The target is a bacterial GIY-YIG nuclease family protein, with the sequence: MDKKLRREALTEYRERKVYPGIFALHCDPAGQIWVGKAPDLATIENRMRFMLSSGSVAQPEFKSAIEAYGPDVFRFEELERLEPDLTPMARDTELKSRLAHWAEKLGARTI

The starting design was a 79-residue minibinder: MKKFKKLVIKFFKNLSDKDFKIMIKYADILGDIYLTNPEADDDYWAKMGKKMVKHMRKEGASKKAIKAFKKFFKEFLKQ

Folding the sequences together gives this model.
Amino acid sequence: MDKKLRREALTEYRERKVYPGIFALHCDPAGQIWVGKAPDLATIENRMRFMLSSGSVAQPEFKSAIEAYGPDVFRFEELERLEPDLTPMARDTELKSRLAHWAEKLGARTI
Amino acid sequence: MKKFKKLVIKFFKNLSDKDFKIMIKYADILGDIYLTNPEADDDYWAKMGKKMVKHMRKEGASKKAIKAFKKFFKEFLKQ
């Protein structure tokens, strides 16, 4: 059983597609929405949870919200998924464009 | 990135199932942070590595797994 589960996990890890995209973190008590670019939407929530809990976020306003309400207050939301297998240049260009769109639409700050 | 995934499998495939899941999680986090911080210096990565190891211990990663992760981390950053 453990070896079968390991083989399945390795196969899944090797074969998954990487979808870039845009995500939001909501700090509802502060009435704040933050939007960011994700090179890989499948891992971005784990990354943000780690960054929040380890005190690794750089932005002062983001740090202030963490200090006021704690790192667990932030609610994650996937906003948009881009095409997989874009070239790095095309991906970065599209992420920048879509980030600006969502920041304006939601009145959000960018991470 | 095919090279990144091969490196992850190389260092972690022989760990326990619990350790394997933790290492995959943190390897993916490392890859994401690397892609989004192209100007980060060695001091940034040294501090980040210490934070990741601290969190892995809290999540119950074995000493064997953490040793493997440190080797992976060093090898990855040489790229």

The site ran along a target helix bearing R6, L10, Y13 and R14, through loop residues R16 and P39, to a helix bearing T43, N46, R47 and F50. All structures were modeled, and every effect on binding is an estimate that no experiment has checked. Each round was compared with the reference, the best design up to that point. Replacements are always in the binder.

## Round 1

The first replacement was I to E at position 29, where isoleucine in the second helix lay against target N46, R47 and F50. Predicted affinity was far lower, and no reliable binding arrangement emerged. Burying a carboxylate beside F50 was probably costly, even with R47 nearby.

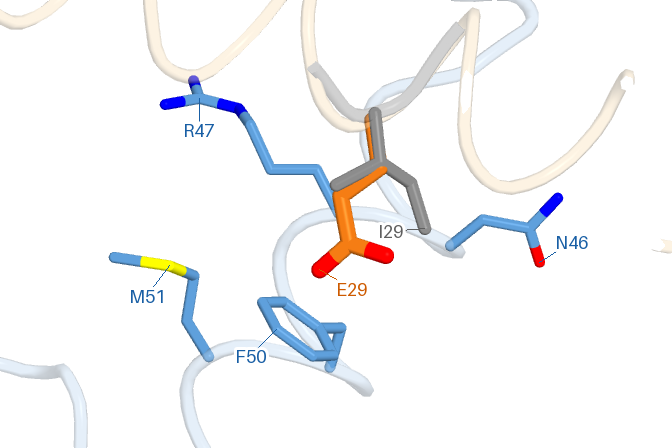
I to E at position 29, overlaid on the earlier pose, with the old side chain gray, the new one orange and target N46, R47, F50 and M51 blue. These views use one predicted model apiece and draw its polar contacts as dashes; the text follows the consensus of the predictions, so the two can differ.

## Round 2

V to L at position 8 came with S to E at position 16. The valine had touched target Y13, and the serine's backbone had hydrogen-bonded to target R6. The pair lowered predicted affinity and left the pose uncertain. Leucine may have crowded Y13, but either change could have been responsible.

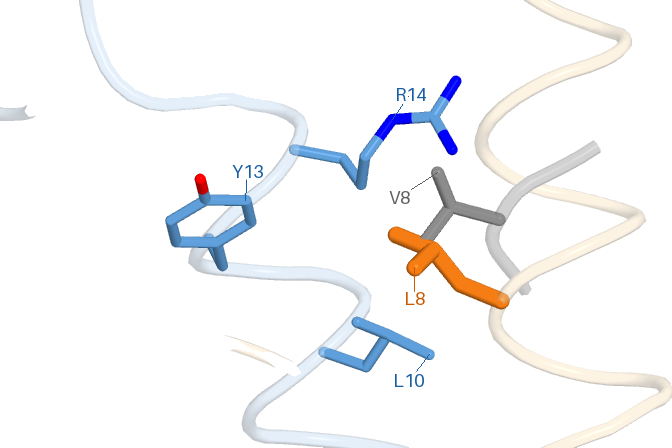
V to L at position 8, with target L10, Y13 and R14.

## Round 3

This round combined K to E at position 13, whose backbone bonded to target R6, with I to T at position 33, which rested on target R47, F50 and M51. Predicted affinity was lower. The backbone bond survived, but threonine only grazed R47, and binder D28 lost its salt bridge to target R16. Reduced nonpolar contact was a plausible cause, although the edits were not separated.

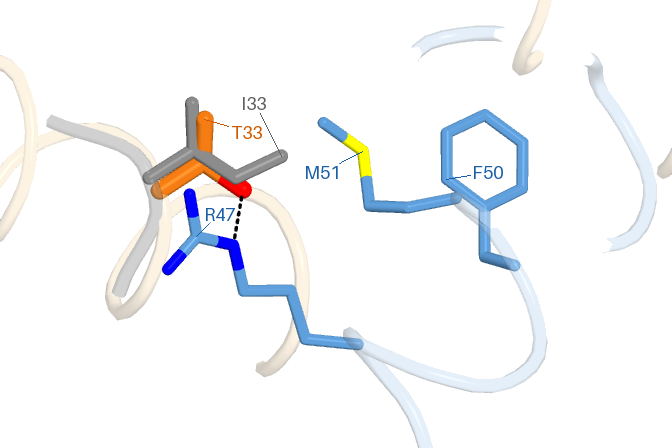
I to T at position 33, with target R47, F50 and M51.

## Round 4

L to G at position 15 altered a loop residue that met target R6 through a backbone hydrogen bond. Predicted affinity was essentially unchanged, and the reference stayed. Glycine made the same bond, which needs no side chain.

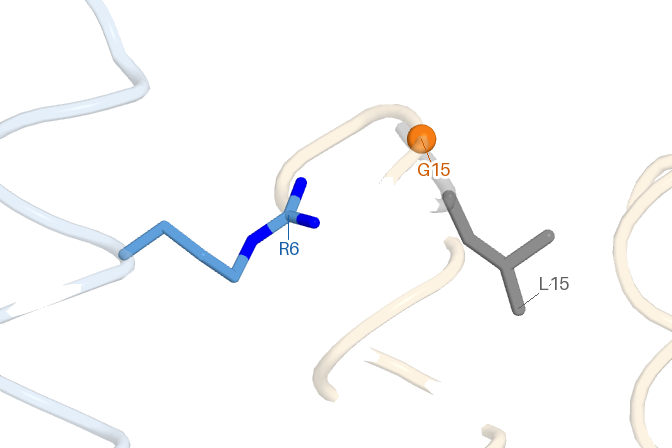
L to G at position 15, with target R6.

## Round 5

In the third helix, K to L at position 51 replaced a lysine that leaned on target S54 and hydrogen-bonded to S56. The variant had lower predicted affinity and could not be placed with confidence. A branched hydrocarbon may have suited this serine-rich edge poorly.

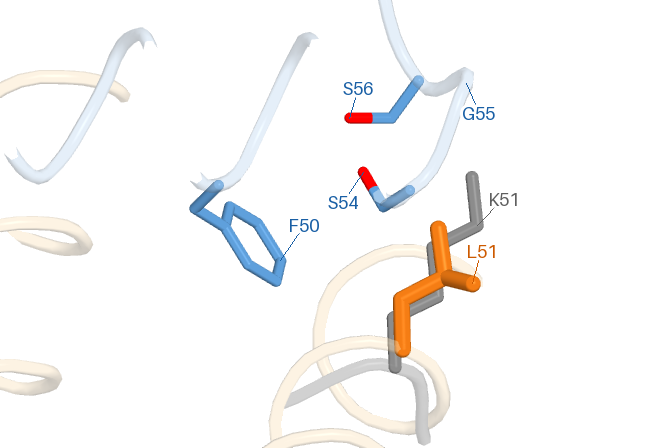
K to L at position 51, with target F50, S54, G55 and S56.

## Round 6

Y to P at position 26 accompanied I to L at position 29. Both original residues touched target F50, and the isoleucine also met N46 and R47. Predicted affinity came out much lower, with no dependable pose. Proline lacks a backbone NH and may have distorted the helix, though leucine's different shape could also have contributed.

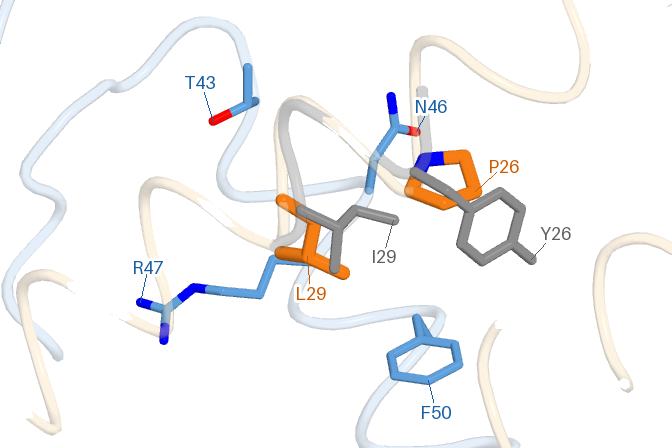
Y to P at position 26 and I to L at position 29, overlaid on the earlier pose, with target T43, N46, R47 and F50.

## Round 7

Next came M to Y at position 48, another contact with target F50. Much lower predicted affinity followed, and the binder's placement was unresolved. The rigid ring probably could not fit where flexible methionine had.

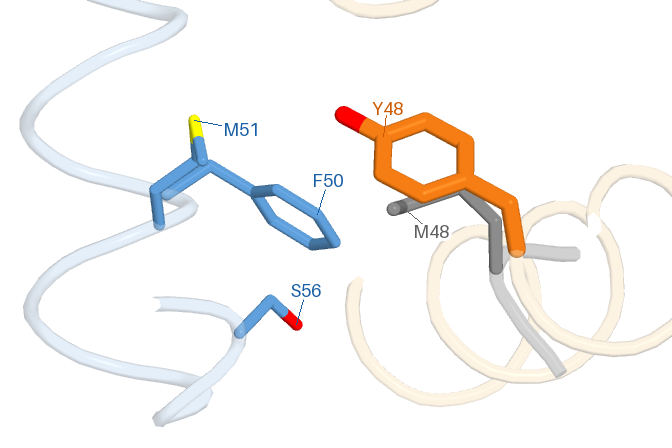
M to Y at position 48, with target F50, M51 and S56.

## Round 8

K to E at position 51 reversed the charge of the residue contacting target S54 and S56. Predicted affinity barely moved, so the reference was retained. Glutamate lay against target F50 instead, amid small shifts elsewhere. Neither positive charge nor the S56 bond appeared essential.

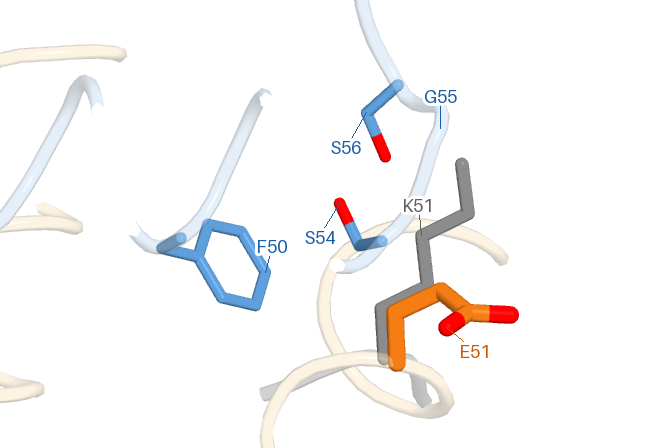
K to E at position 51, with target F50, S54, G55 and S56.

## Round 9

F to N at position 20 was paired with M to K at position 52. The phenylalanine had covered target R6 and L10, and the methionine had touched target F50. Predicted affinity was far lower, without a trustworthy pose. Each edit put a polar group into a nonpolar contact, so either could explain the loss.

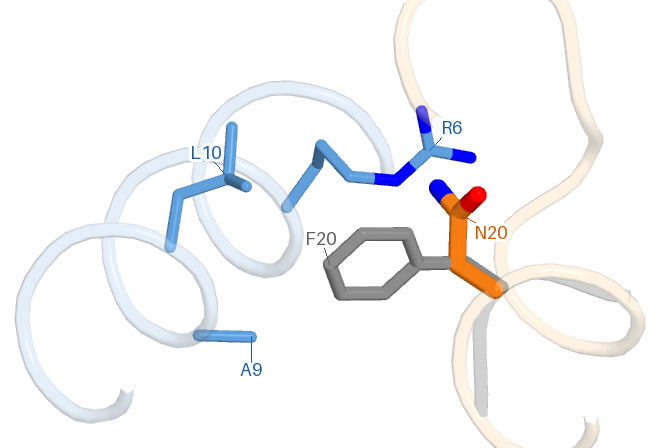
F to N at position 20, overlaid on the earlier pose, with target R6, A9 and L10.

## Round 10

In the first helix, K to R at position 5 replaced a lysine that lay along target Y13 and R14 and hydrogen-bonded to the backbone of R16. Predicted affinity was much higher, and this became the reference. Arginine bonded to the backbones of target Y13, R14 and R16 and nestled against those residues. Its broad guanidinium group probably engaged the carbonyls exposed at the helix end, outweighing repulsion from R16. Binder I9 also gained contact with Y13.

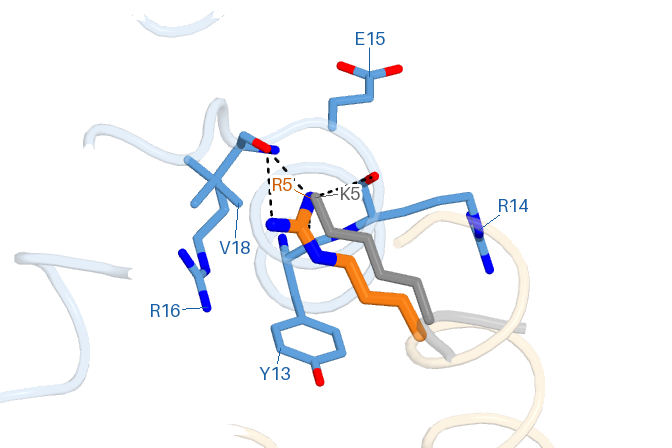
K to R at position 5, with target Y13, R14, E15, R16 and V18.

## Round 11

K to L at position 51 was tried on the new reference, where the lysine touched target F50 and S54 and bonded to S56. Again, predicted affinity was lower. Leucine kept only the S54 contact, and binder D32 lost packing against the target. Since glutamate had been tolerated, the position seemed to prefer a flexible chain with a polar tip.

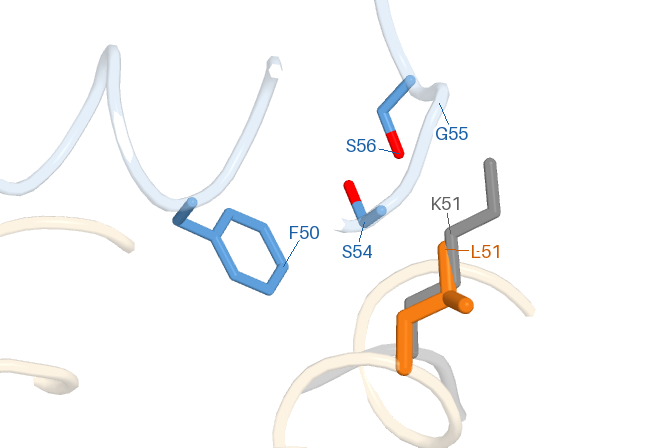
K to L at position 51, with target F50, S54, G55 and S56.

## Round 12

F to L at position 4 changed a residue that only brushed target Y13. With predicted affinity about level, the reference stood. Leucine made no lasting target contact, suggesting that the ring had contributed little.

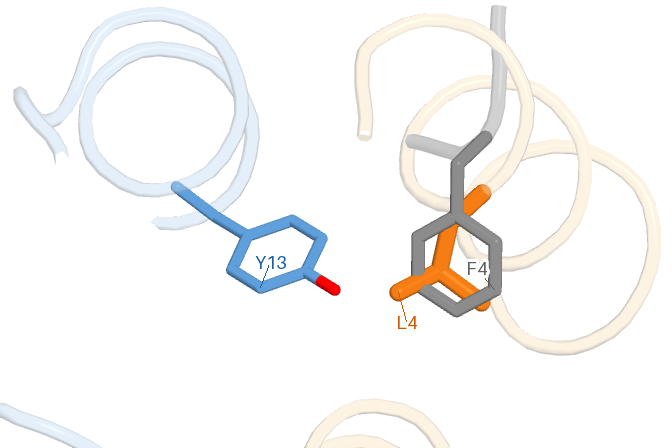
F to L at position 4, with target Y13.

## Round 13

R to L at position 5 replaced the arginine bonded to the backbones of target Y13, R14 and R16. The result was far lower predicted affinity. Leucine touched only R14, while binder V8 and I9 lost contact with target Y13. Unable to hydrogen-bond through its side chain, it apparently left the first helix poorly anchored.

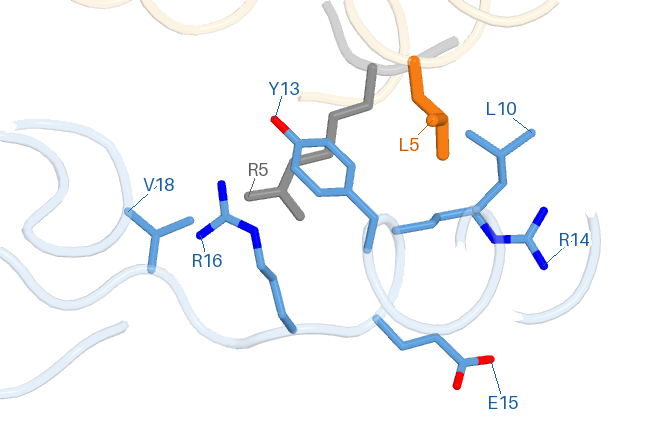
R to L at position 5, with target L10, Y13, R14, E15, R16 and V18.

## Round 14

D to E at position 32 lengthened a residue that sat against target P39, T43 and R47 and formed a salt bridge with R47. Predicted affinity was much lower. Glutamate bonded to the backbone of target D40 but lost the salt bridge and the T43 contact. The extra methylene probably carried the charge out of position.

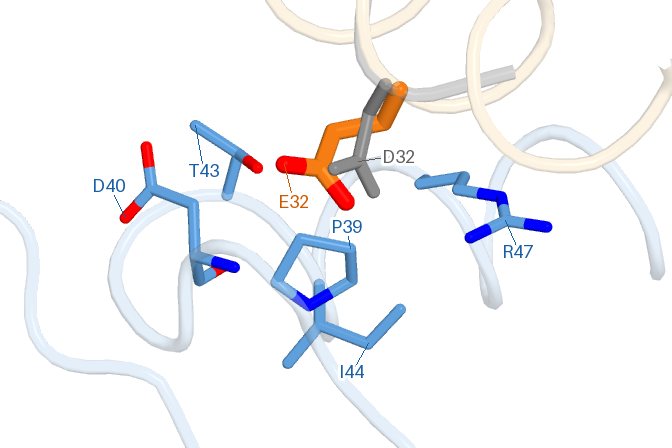
D to E at position 32, with target P39, D40, T43, I44 and R47.

## Round 15

One helical turn further along, T to D at position 36 replaced a threonine that touched target P39 and hydrogen-bonded to R47. Predicted affinity was higher, and the edit joined R5 in the reference. Aspartate formed a salt bridge with R47, likely a more favorable pairing than the neutral hydroxyl had offered.

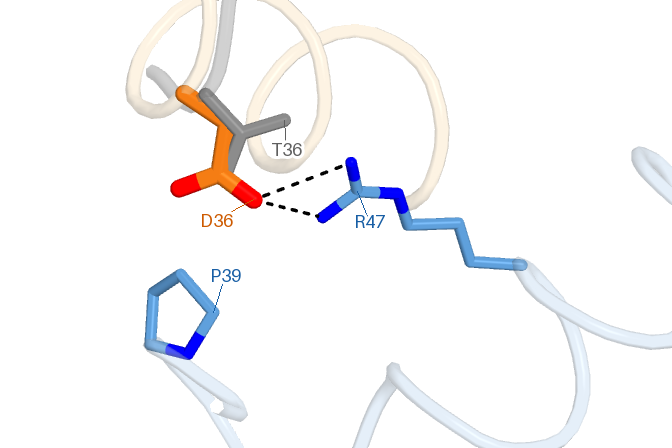
T to D at position 36, with target P39 and R47.

## Round 16

Y to K at position 34 came with A to D at position 68, neither original residue having a persistent target contact. The pair gave higher predicted affinity and was kept. The new residues also stayed clear of the target, so contacts did not explain the gain, and neither edit could be credited alone.

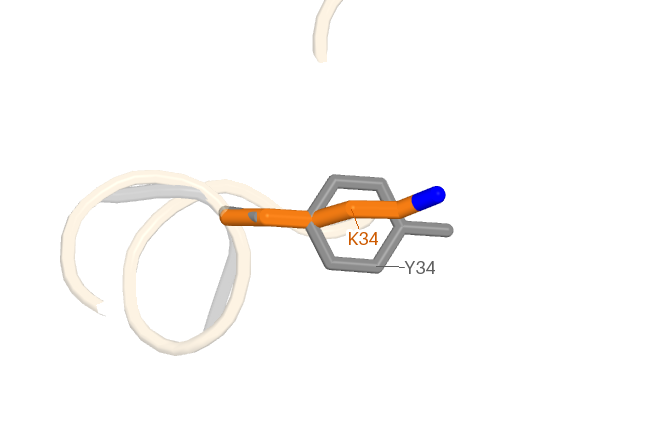
Y to K at position 34, with no target residue near enough to be drawn.

## The resulting design

The best design carried R5, K34, D36 and D68, with a confidently modeled interface and far higher predicted affinity than the start. Its sequence was: MKKFRKLVIKFFKNLSDKDFKIMIKYADILGDIKLDNPEADDDYWAKMGKKMVKHMRKEGASKKAIKDFKKFFKEFLKQ

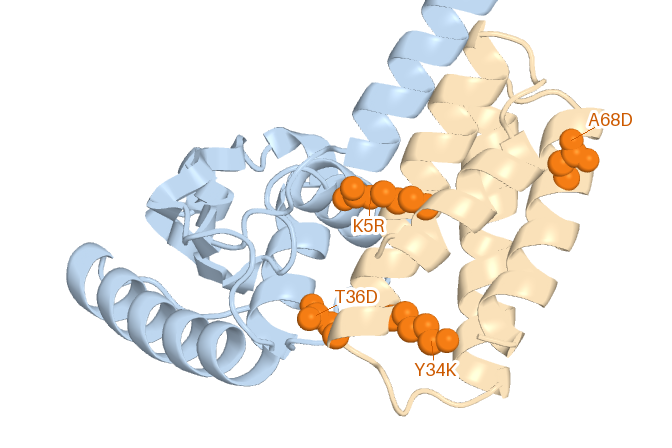
The final complex, with the target pale blue, the binder pale orange and side chains that differ from the start as orange spheres.

## What the target favors

The predictions favored arginine at binder position 5, bonding to the target backbone at Y13, R14 and R16, and aspartates at 32 and 36 pairing with target R47. Between these polar anchors, they favored keeping binder I29 and M48 against target F50. Binder Y26, M52 and I33 around target F50 and R47, and V8 and F20 along the target's first helix, also looked worth keeping, although they were changed only in paired edits.

Binder position 51 accepted lysine or glutamate, and positions 4 and 15 tolerated smaller side chains. The predictions argued against leucine at 5 or 51, glutamate at 29 or 32, a bulky ring at 48 and, less certainly, proline within the second helix.